# Substitutions in a minibinder against a HEAT repeat protein

The target is a HEAT repeat domain-containing protein from Terriglobia.

Target sequence: MRYQAVVERSRAEVESLLQSSDEQQISNALLSAAYYDPDWKWVQEKCLAFSYHRASAVRWNAATCFGHLARIHRQLDLEIVLQRLEELRADPLVKSSVEDALDDIRFYMKFQ

Starting binder sequence: NPLARPPLSRRQRRQLRAARDAGDARRAAELLQRVFQRNGQPSEWNDLLAEIAREDPEVLLRMASAFLRNDFDEFNEAVEEFERRQ

The two are predicted to dock like this:
Amino acid sequence: MRYQAVVERSRAEVESLLQSSDEQQISNALLSAAYYDPDWKWVQEKCLAFSYHRASAVRWNAATCFGHLARIHRQLDLEIVLQRLEELRADPLVKSSVEDALDDIRFYMKFQ
Amino acid sequence: NPLARPPLSRRQRRQLRAARDAGDARRAAELLQRVFQRNGQPSEWNDLLAEIAREDPEVLLRMASAFLRNDFDEFNEAVEEFERRQ
């Protein structure tokens, strides 16, 4: 068995996978977008939308991807993203990814 | 660039490094299982990671070290070495 790095996917492939009923495919699409799509604002909007998803794994990965955007692009709408992360922090199923994302944002965005 | 796209957050990386440094293969496997499940790796990884941690903790710790360096070739070599011995 072999580990596969996060797959580079086109915008069209990401959009298709985000329509899936498979929470794993949705999470993979968010990760591919956060890693490879140059349009951080488009990716941020997808992560915000999917942070409301019924599946905790999807919400967890959406929160993680805010940290990836900070690391990779050094760009976020901080007020909007921090407000959403604070709301998500109340959910014990995703709190760990919120703390991970906040730590990444603090470090890579150097905010006060 | 593999270094530009690590699968771990800073906090996940610190946690995995701490488990590796403590020699805690079971904890390292649990951390990798969570990351793999949410990164779309096949679900068969859950049982395999637990098995490696149980039967050959040093291989799992080698895997954790490779993963921390984003050295997926070394990670996969360690897994394949374990599988050949089975």

All structures and binding outcomes described here are computed predictions, and none has been measured experimentally.

## 1. Q41→H + E44→I

With Q41→H + E44→I, the binder is predicted to bind more weakly than the starting design, which serves as the first baseline. Binder Q41, in a loop, rests against target Y3 and hydrogen-bonds to the backbone of target Q4. Histidine keeps the packing but loses the bond, while isoleucine in binder helix 3 touches target M1 as glutamate does. The missing bond is a plausible cause, although the two substitutions are not tested separately.

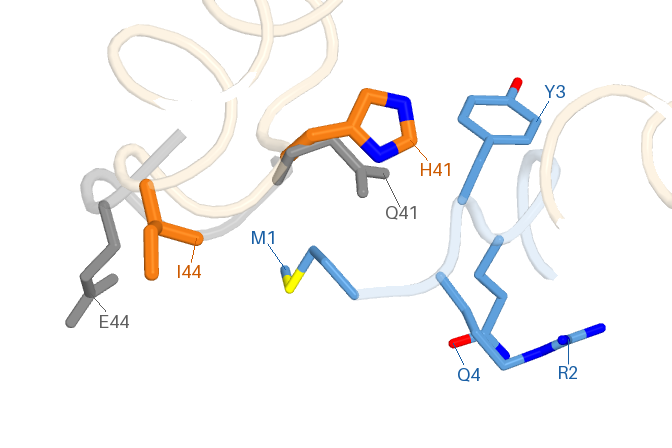
Q41→H + E44→I beside target M1, R2, Y3 and Q4, with old side chains in gray, new ones in orange and target residues in blue. Only one of the repeated predictions is pictured each time, with dashes for its possible hydrogen bonds; the text goes by what most predictions agree on, which may be fewer bonds.

## 2. F36→V + Q41→N

F36→V + Q41→N leaves predicted affinity about the same, and the baseline stands. Valine in binder helix 2 still reaches target Y3. Asparagine preserves the bond to the target Q4 backbone and also packs against that residue, which suggests that a shorter amide can do the work of glutamine.

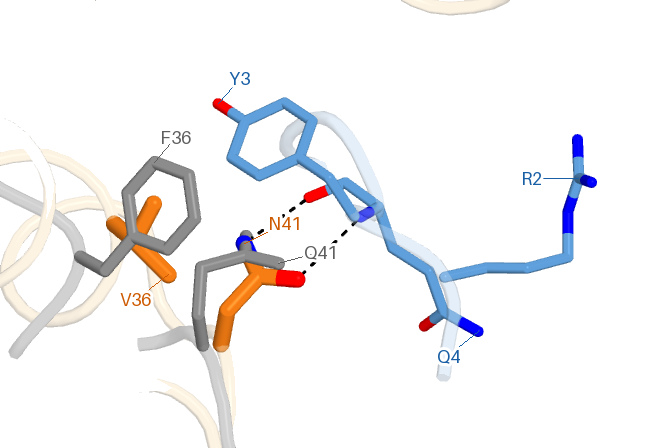
F36→V + Q41→N near target R2, Y3 and Q4, with the old binder superposed on the new pose.

## 3. Q12→M + F75→Y

Predicted affinity falls with Q12→M + F75→Y, so neither is kept. In binder helix 1, methionine lies against target D100, which glutamine only grazes. In helix 5, tyrosine loses the contact that phenylalanine makes with target Y3. Contacts also shift elsewhere: the binder gains some with target Y3 and W60, but its opening loop loses some with Y35, Y36 and D100. Either substitution could be responsible.

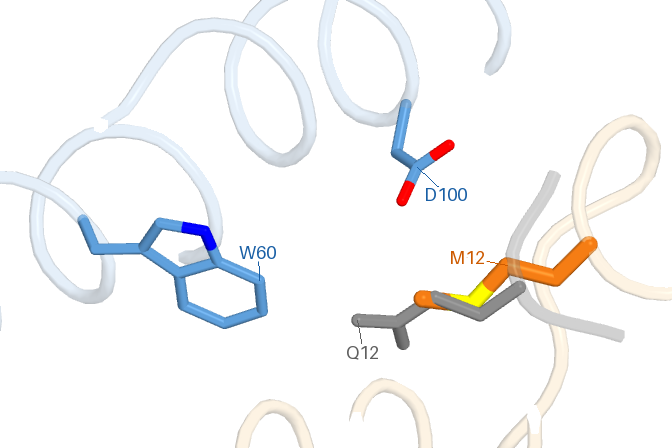
Q12→M beside target W60 and D100.

## 4. F75→G + E83→T

F75→G + E83→T is expected to make little difference and is not adopted. Both helix 5 positions let go of the target, giving up packing with Y3 and a hydrogen bond to the M1 backbone. New contacts may compensate, including a salt bridge from binder D73 to target R2. Losing the F75 contact is therefore unlikely to explain variant 3 by itself.

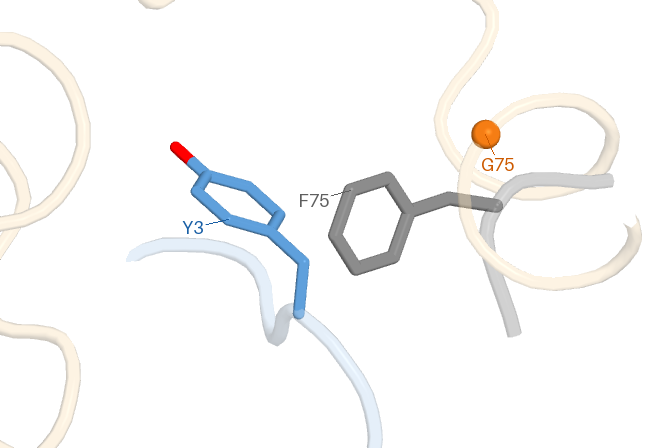
F75→G beside target Y3.

## 5. Q41→L + E44→K

The pair Q41→L + E44→K is expected to hurt binding and is set aside. Packing against target Y3 and M1 survives, but the leucine side chain cannot hydrogen-bond to the target Q4 backbone. This echoes variant 1 and points to a preference for an amide at binder position 41, though both variants also remove the negative charge of E44.

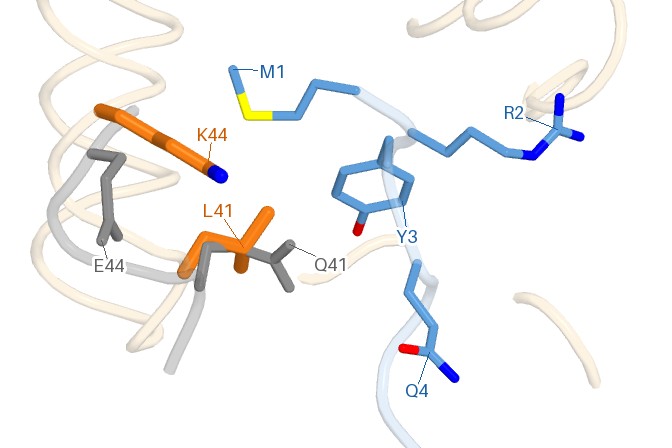
Q41→L + E44→K with target M1, R2, Y3 and Q4.

## 6. R10→K

Predicted affinity rises with R10→K, which enters the baseline. In binder helix 1, arginine forms a salt bridge with target D103, bonds through its backbone to D104, and lies against F107 and Y108. Lysine stays against F107, and its backbone bonds to Y108 instead.

Binder helix 2 also engages further: Q37 meets target W60, R38 pairs with target D104, and N39 bonds to target Y35. A few contacts from binder P6, S9 and R11 disappear. Since the charge is unchanged, the benefit may come from the smaller side chain letting the binder settle differently.

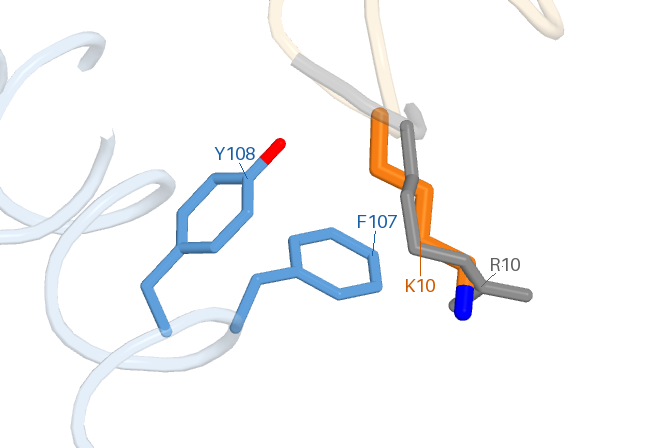
R10→K beside target F107 and Y108, with the old binder superposed on the new pose.

## 7. L8→Y + Q37→F

Predicted affinity is much lower with L8→Y + Q37→F, and both are discarded. Binder loop position 8 only brushes target R71 with either side chain, and position 37 in helix 2 remains against target W60. The contacts do not explain so large a loss.

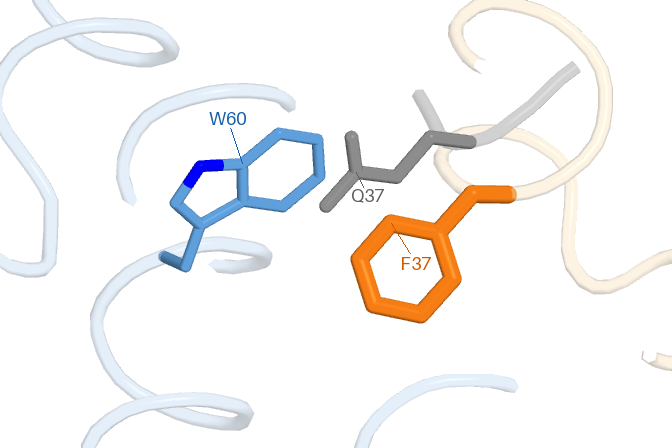
Q37→F beside target W60.

## 8. R5→L + R38→Q

The variant carrying R5→L + R38→Q is predicted to bind more weakly and is not retained. Binder R5, in the opening loop, lies against target Y35 and Y36 and bonds to the Y35 backbone, whereas leucine makes no lasting contact. Glutamine at binder position 38 keeps the contacts with target W60, T64 and H68 and avoids a close approach of like charges at R71, but trades the D104 salt bridge for a hydrogen bond to D100. The loss could reflect the missing tyrosine contacts, the missing charge pair or both.

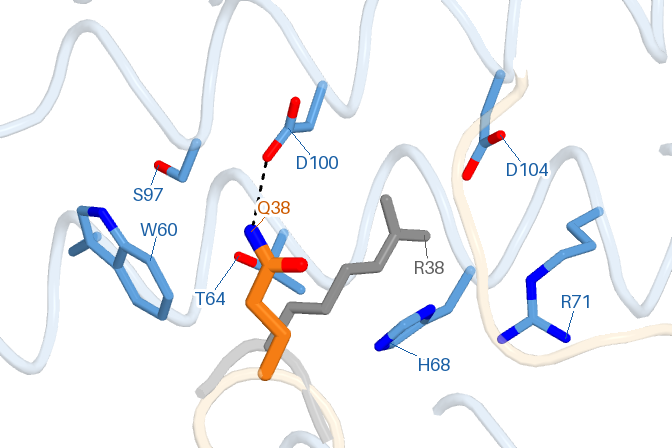
R38→Q among target W60, T64, H68, R71, D100 and D104.

## 9. R5→K + Q41→N

R5→K + Q41→N lowers predicted affinity, leaving the baseline in place. Lysine touches target Y36 but loses both the packing and the bond at Y35. Asparagine keeps the contacts of glutamine and is tolerated in variant 2, so suspicion falls on binder position 5, where positive charge alone seems insufficient.

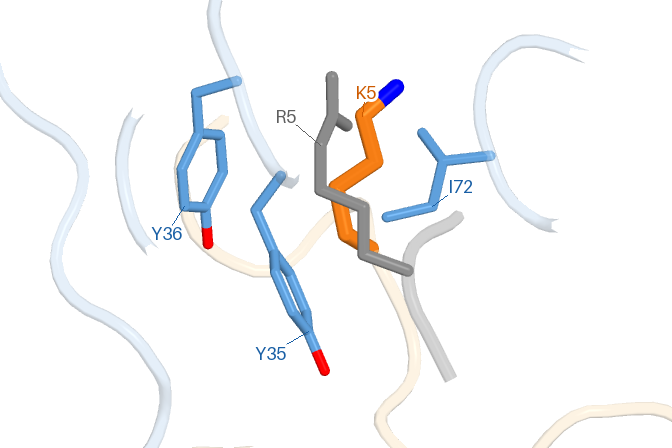
R5→K near target Y35, Y36 and I72.

## 10. Q37→R + E80→D

Q37→R + E80→D is expected to help, and both substitutions join the baseline. Arginine in binder helix 2 lies against target W60 as glutamine does, while the shorter aspartate in helix 5 loses a salt bridge to target R2 in this model. Binder R38 also no longer sits close to the like-charged target R71. A cation–π interaction between the new arginine and the tryptophan ring is a reasonable explanation, but no variant isolates it.

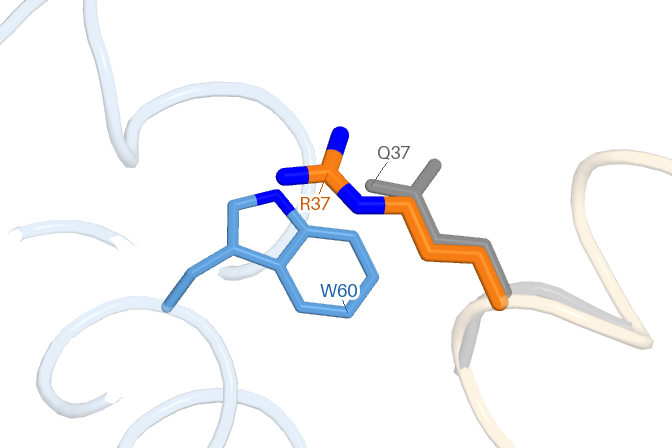
Q37→R beside target W60.

## 11. L3→D + K10→R

Predicted affinity falls sharply with L3→D + K10→R, and the pair is rejected. Binder loop position 3 has no persistent target contact before or after. The restored arginine regains its links to target D103 and D104 but gives up the backbone bond to Y108. Meanwhile, binder R11 loses its own salt bridge to target D103, and binder R38 loses contacts with target H68 and D100. A salt bridge gained at one position can thus come with losses at others.

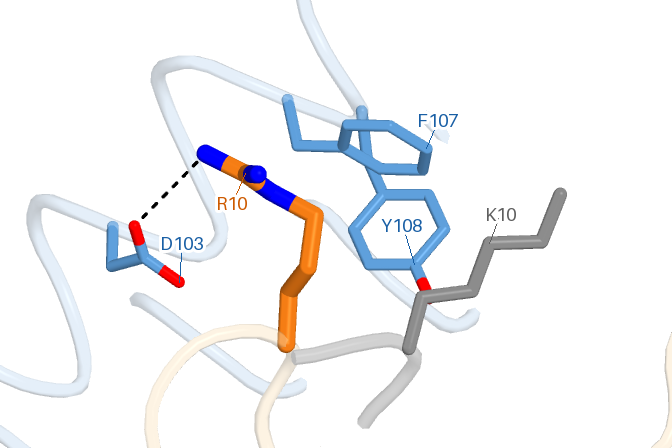
K10→R with target D103, F107 and Y108.

## 12. A4→L + K10→R

With A4→L + K10→R, the binder is predicted to bind far more weakly, so the baseline holds. Neither alanine nor leucine at binder loop position 4 engages the target steadily. Arginine keeps only the packing against target F107, again without the bond to Y108. As the substitution shared with variant 11, it is the likelier cause.

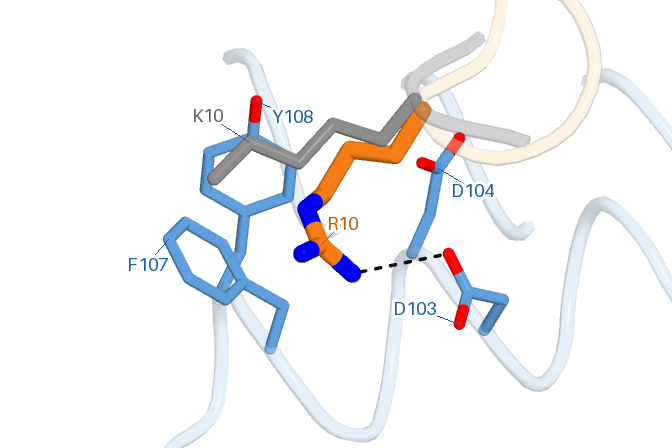
K10→R near target D103, D104, F107 and Y108, with the old binder superposed on the new pose.

## 13. K10→R

K10→R alone is expected to hurt greatly, and lysine stays. The binder backbone at this position bonds to target D103 in place of Y108, and neighboring contacts rearrange, with the salt bridge of binder R11 moving from target D103 to D100. This substitution is enough to account for the previous two outcomes. All three variants lose the Y108 bond, suggesting that lysine permits a backbone placement that arginine does not.

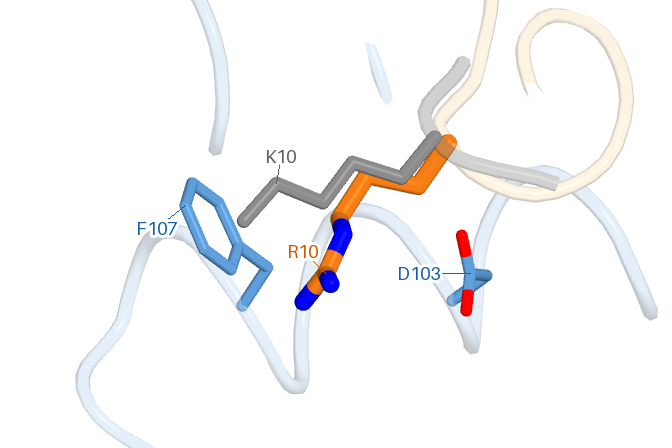
K10→R beside target D103 and F107, with the old binder superposed on the new pose.

## 14. A4→L + R5→H

Predicted affinity is essentially unchanged by A4→L + R5→H, which does not replace the baseline. Binder position 4 still makes no stable contact. Histidine reproduces the packing of arginine against target Y35, Y36 and I72, along with the bond to the Y35 backbone. Its ring appears to suit this aromatic patch without needing a full positive charge.

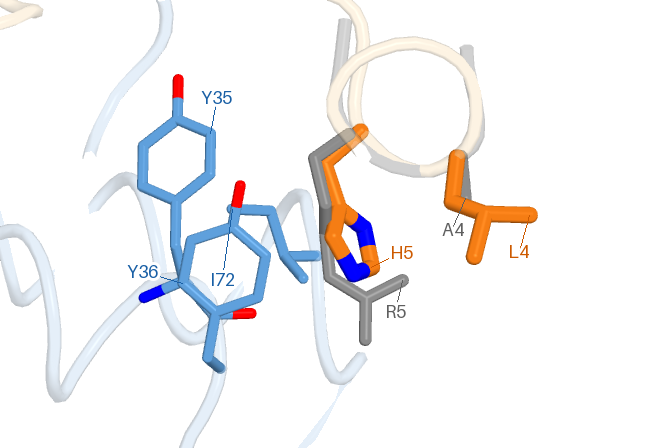
A4→L + R5→H with target Y35, Y36 and I72.

## 15. R5→H + F72→I

The combination R5→H + F72→I is predicted to bind more tightly and becomes the baseline. Histidine remains against target Y35, Y36 and I72, here without the backbone bond. Isoleucine in binder helix 5 keeps the contact with target Y3, while binder L3 and R11 gain packing against target A5 and F107, respectively. Comparison with variant 14 hints that F72→I contributes, although it is never tested alone.

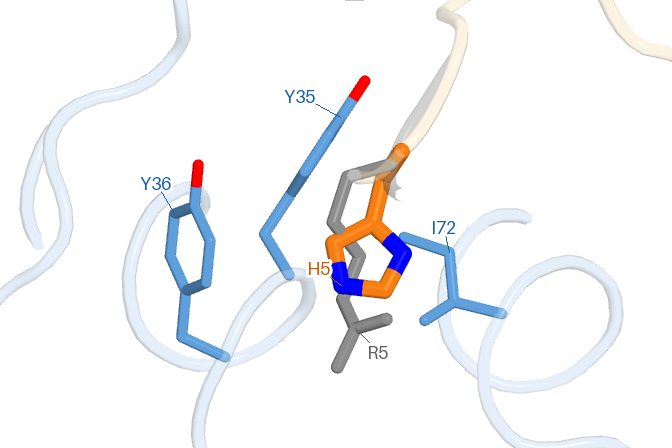
R5→H beside target Y35, Y36 and I72.

## 16. Q41→N + N76→E

Q41→N + N76→E gives much lower predicted affinity and is not carried forward. Asparagine again preserves the contacts of binder position 41. In helix 5, glutamate gains a salt bridge to target R2 but loses the hydrogen bond that N76 makes to the target Y3 backbone. Elsewhere, binder R38 loses a salt bridge to target D100 and approaches target R71. The change at position 76 is the likelier cause, perhaps because a carboxylate cannot donate a hydrogen bond as an amide can.

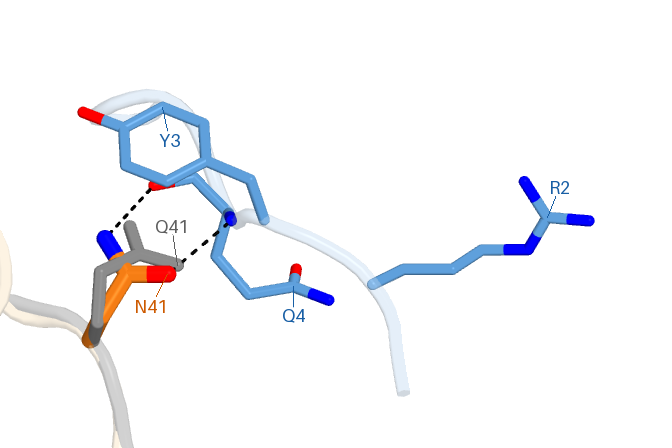
Q41→N beside target R2, Y3 and Q4.

## The final design and what the target favors

The best design is variant 15, which carries R5→H + R10→K + Q37→R + F72→I + E80→D. Its predicted affinity is far higher than that of the starting design, and its interface is modelled with confidence.

Final binder sequence: NPLAHPPLSKRQRRQLRAARDAGDARRAAELLQRVFRRNGQPSEWNDLLAEIAREDPEVLLRMASAFLRNDIDEFNEAVDEFERRQ

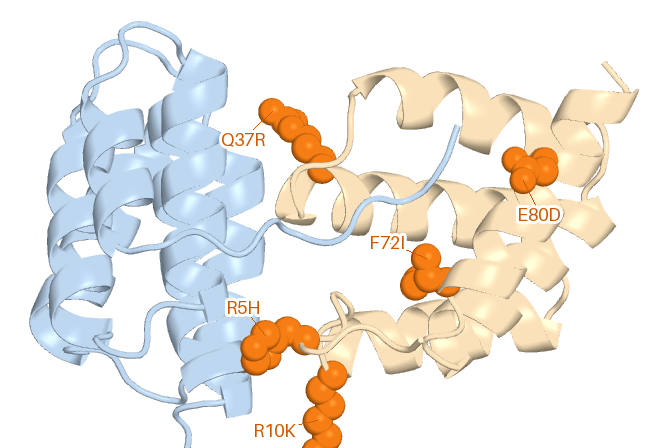
The whole final complex, with the target in pale blue, the binder in pale orange and the side chains that differ from the start as orange spheres.

Along the target's N-terminal loop, the predictions favor hydrophobic packing combined with hydrogen bonds to the backbone. Binder F36, W45, F67, I72 and F75 surround target Y3, and not all of these positions need be aromatic. Amides at binder positions 41 and 76 bond to the target backbone at Q4 and Y3. Binder D80 also pairs with target R2 in the final model, although that bridge is absent in variant 10.

On the target's helices, the clearest predicted preference is for lysine at binder position 10, whose backbone bonds to target Y108. Binder position 5 appears to need a side chain that lies against both target Y35 and Y36, as histidine and arginine do. Arginines supply much of the rest: binder R37 rests against target W60, and binder R11, R34 and R38 pair with the acidic patch formed by target D100, D103 and D104.

Above all, the predictions argue against arginine at binder position 10. Less firmly, because the evidence comes from paired substitutions, they disfavor leucine or lysine at 5, loss of the amide at 41 or 76, loss of the charge at 38, and the combinations L8→Y + Q37→F and Q12→M + F75→Y.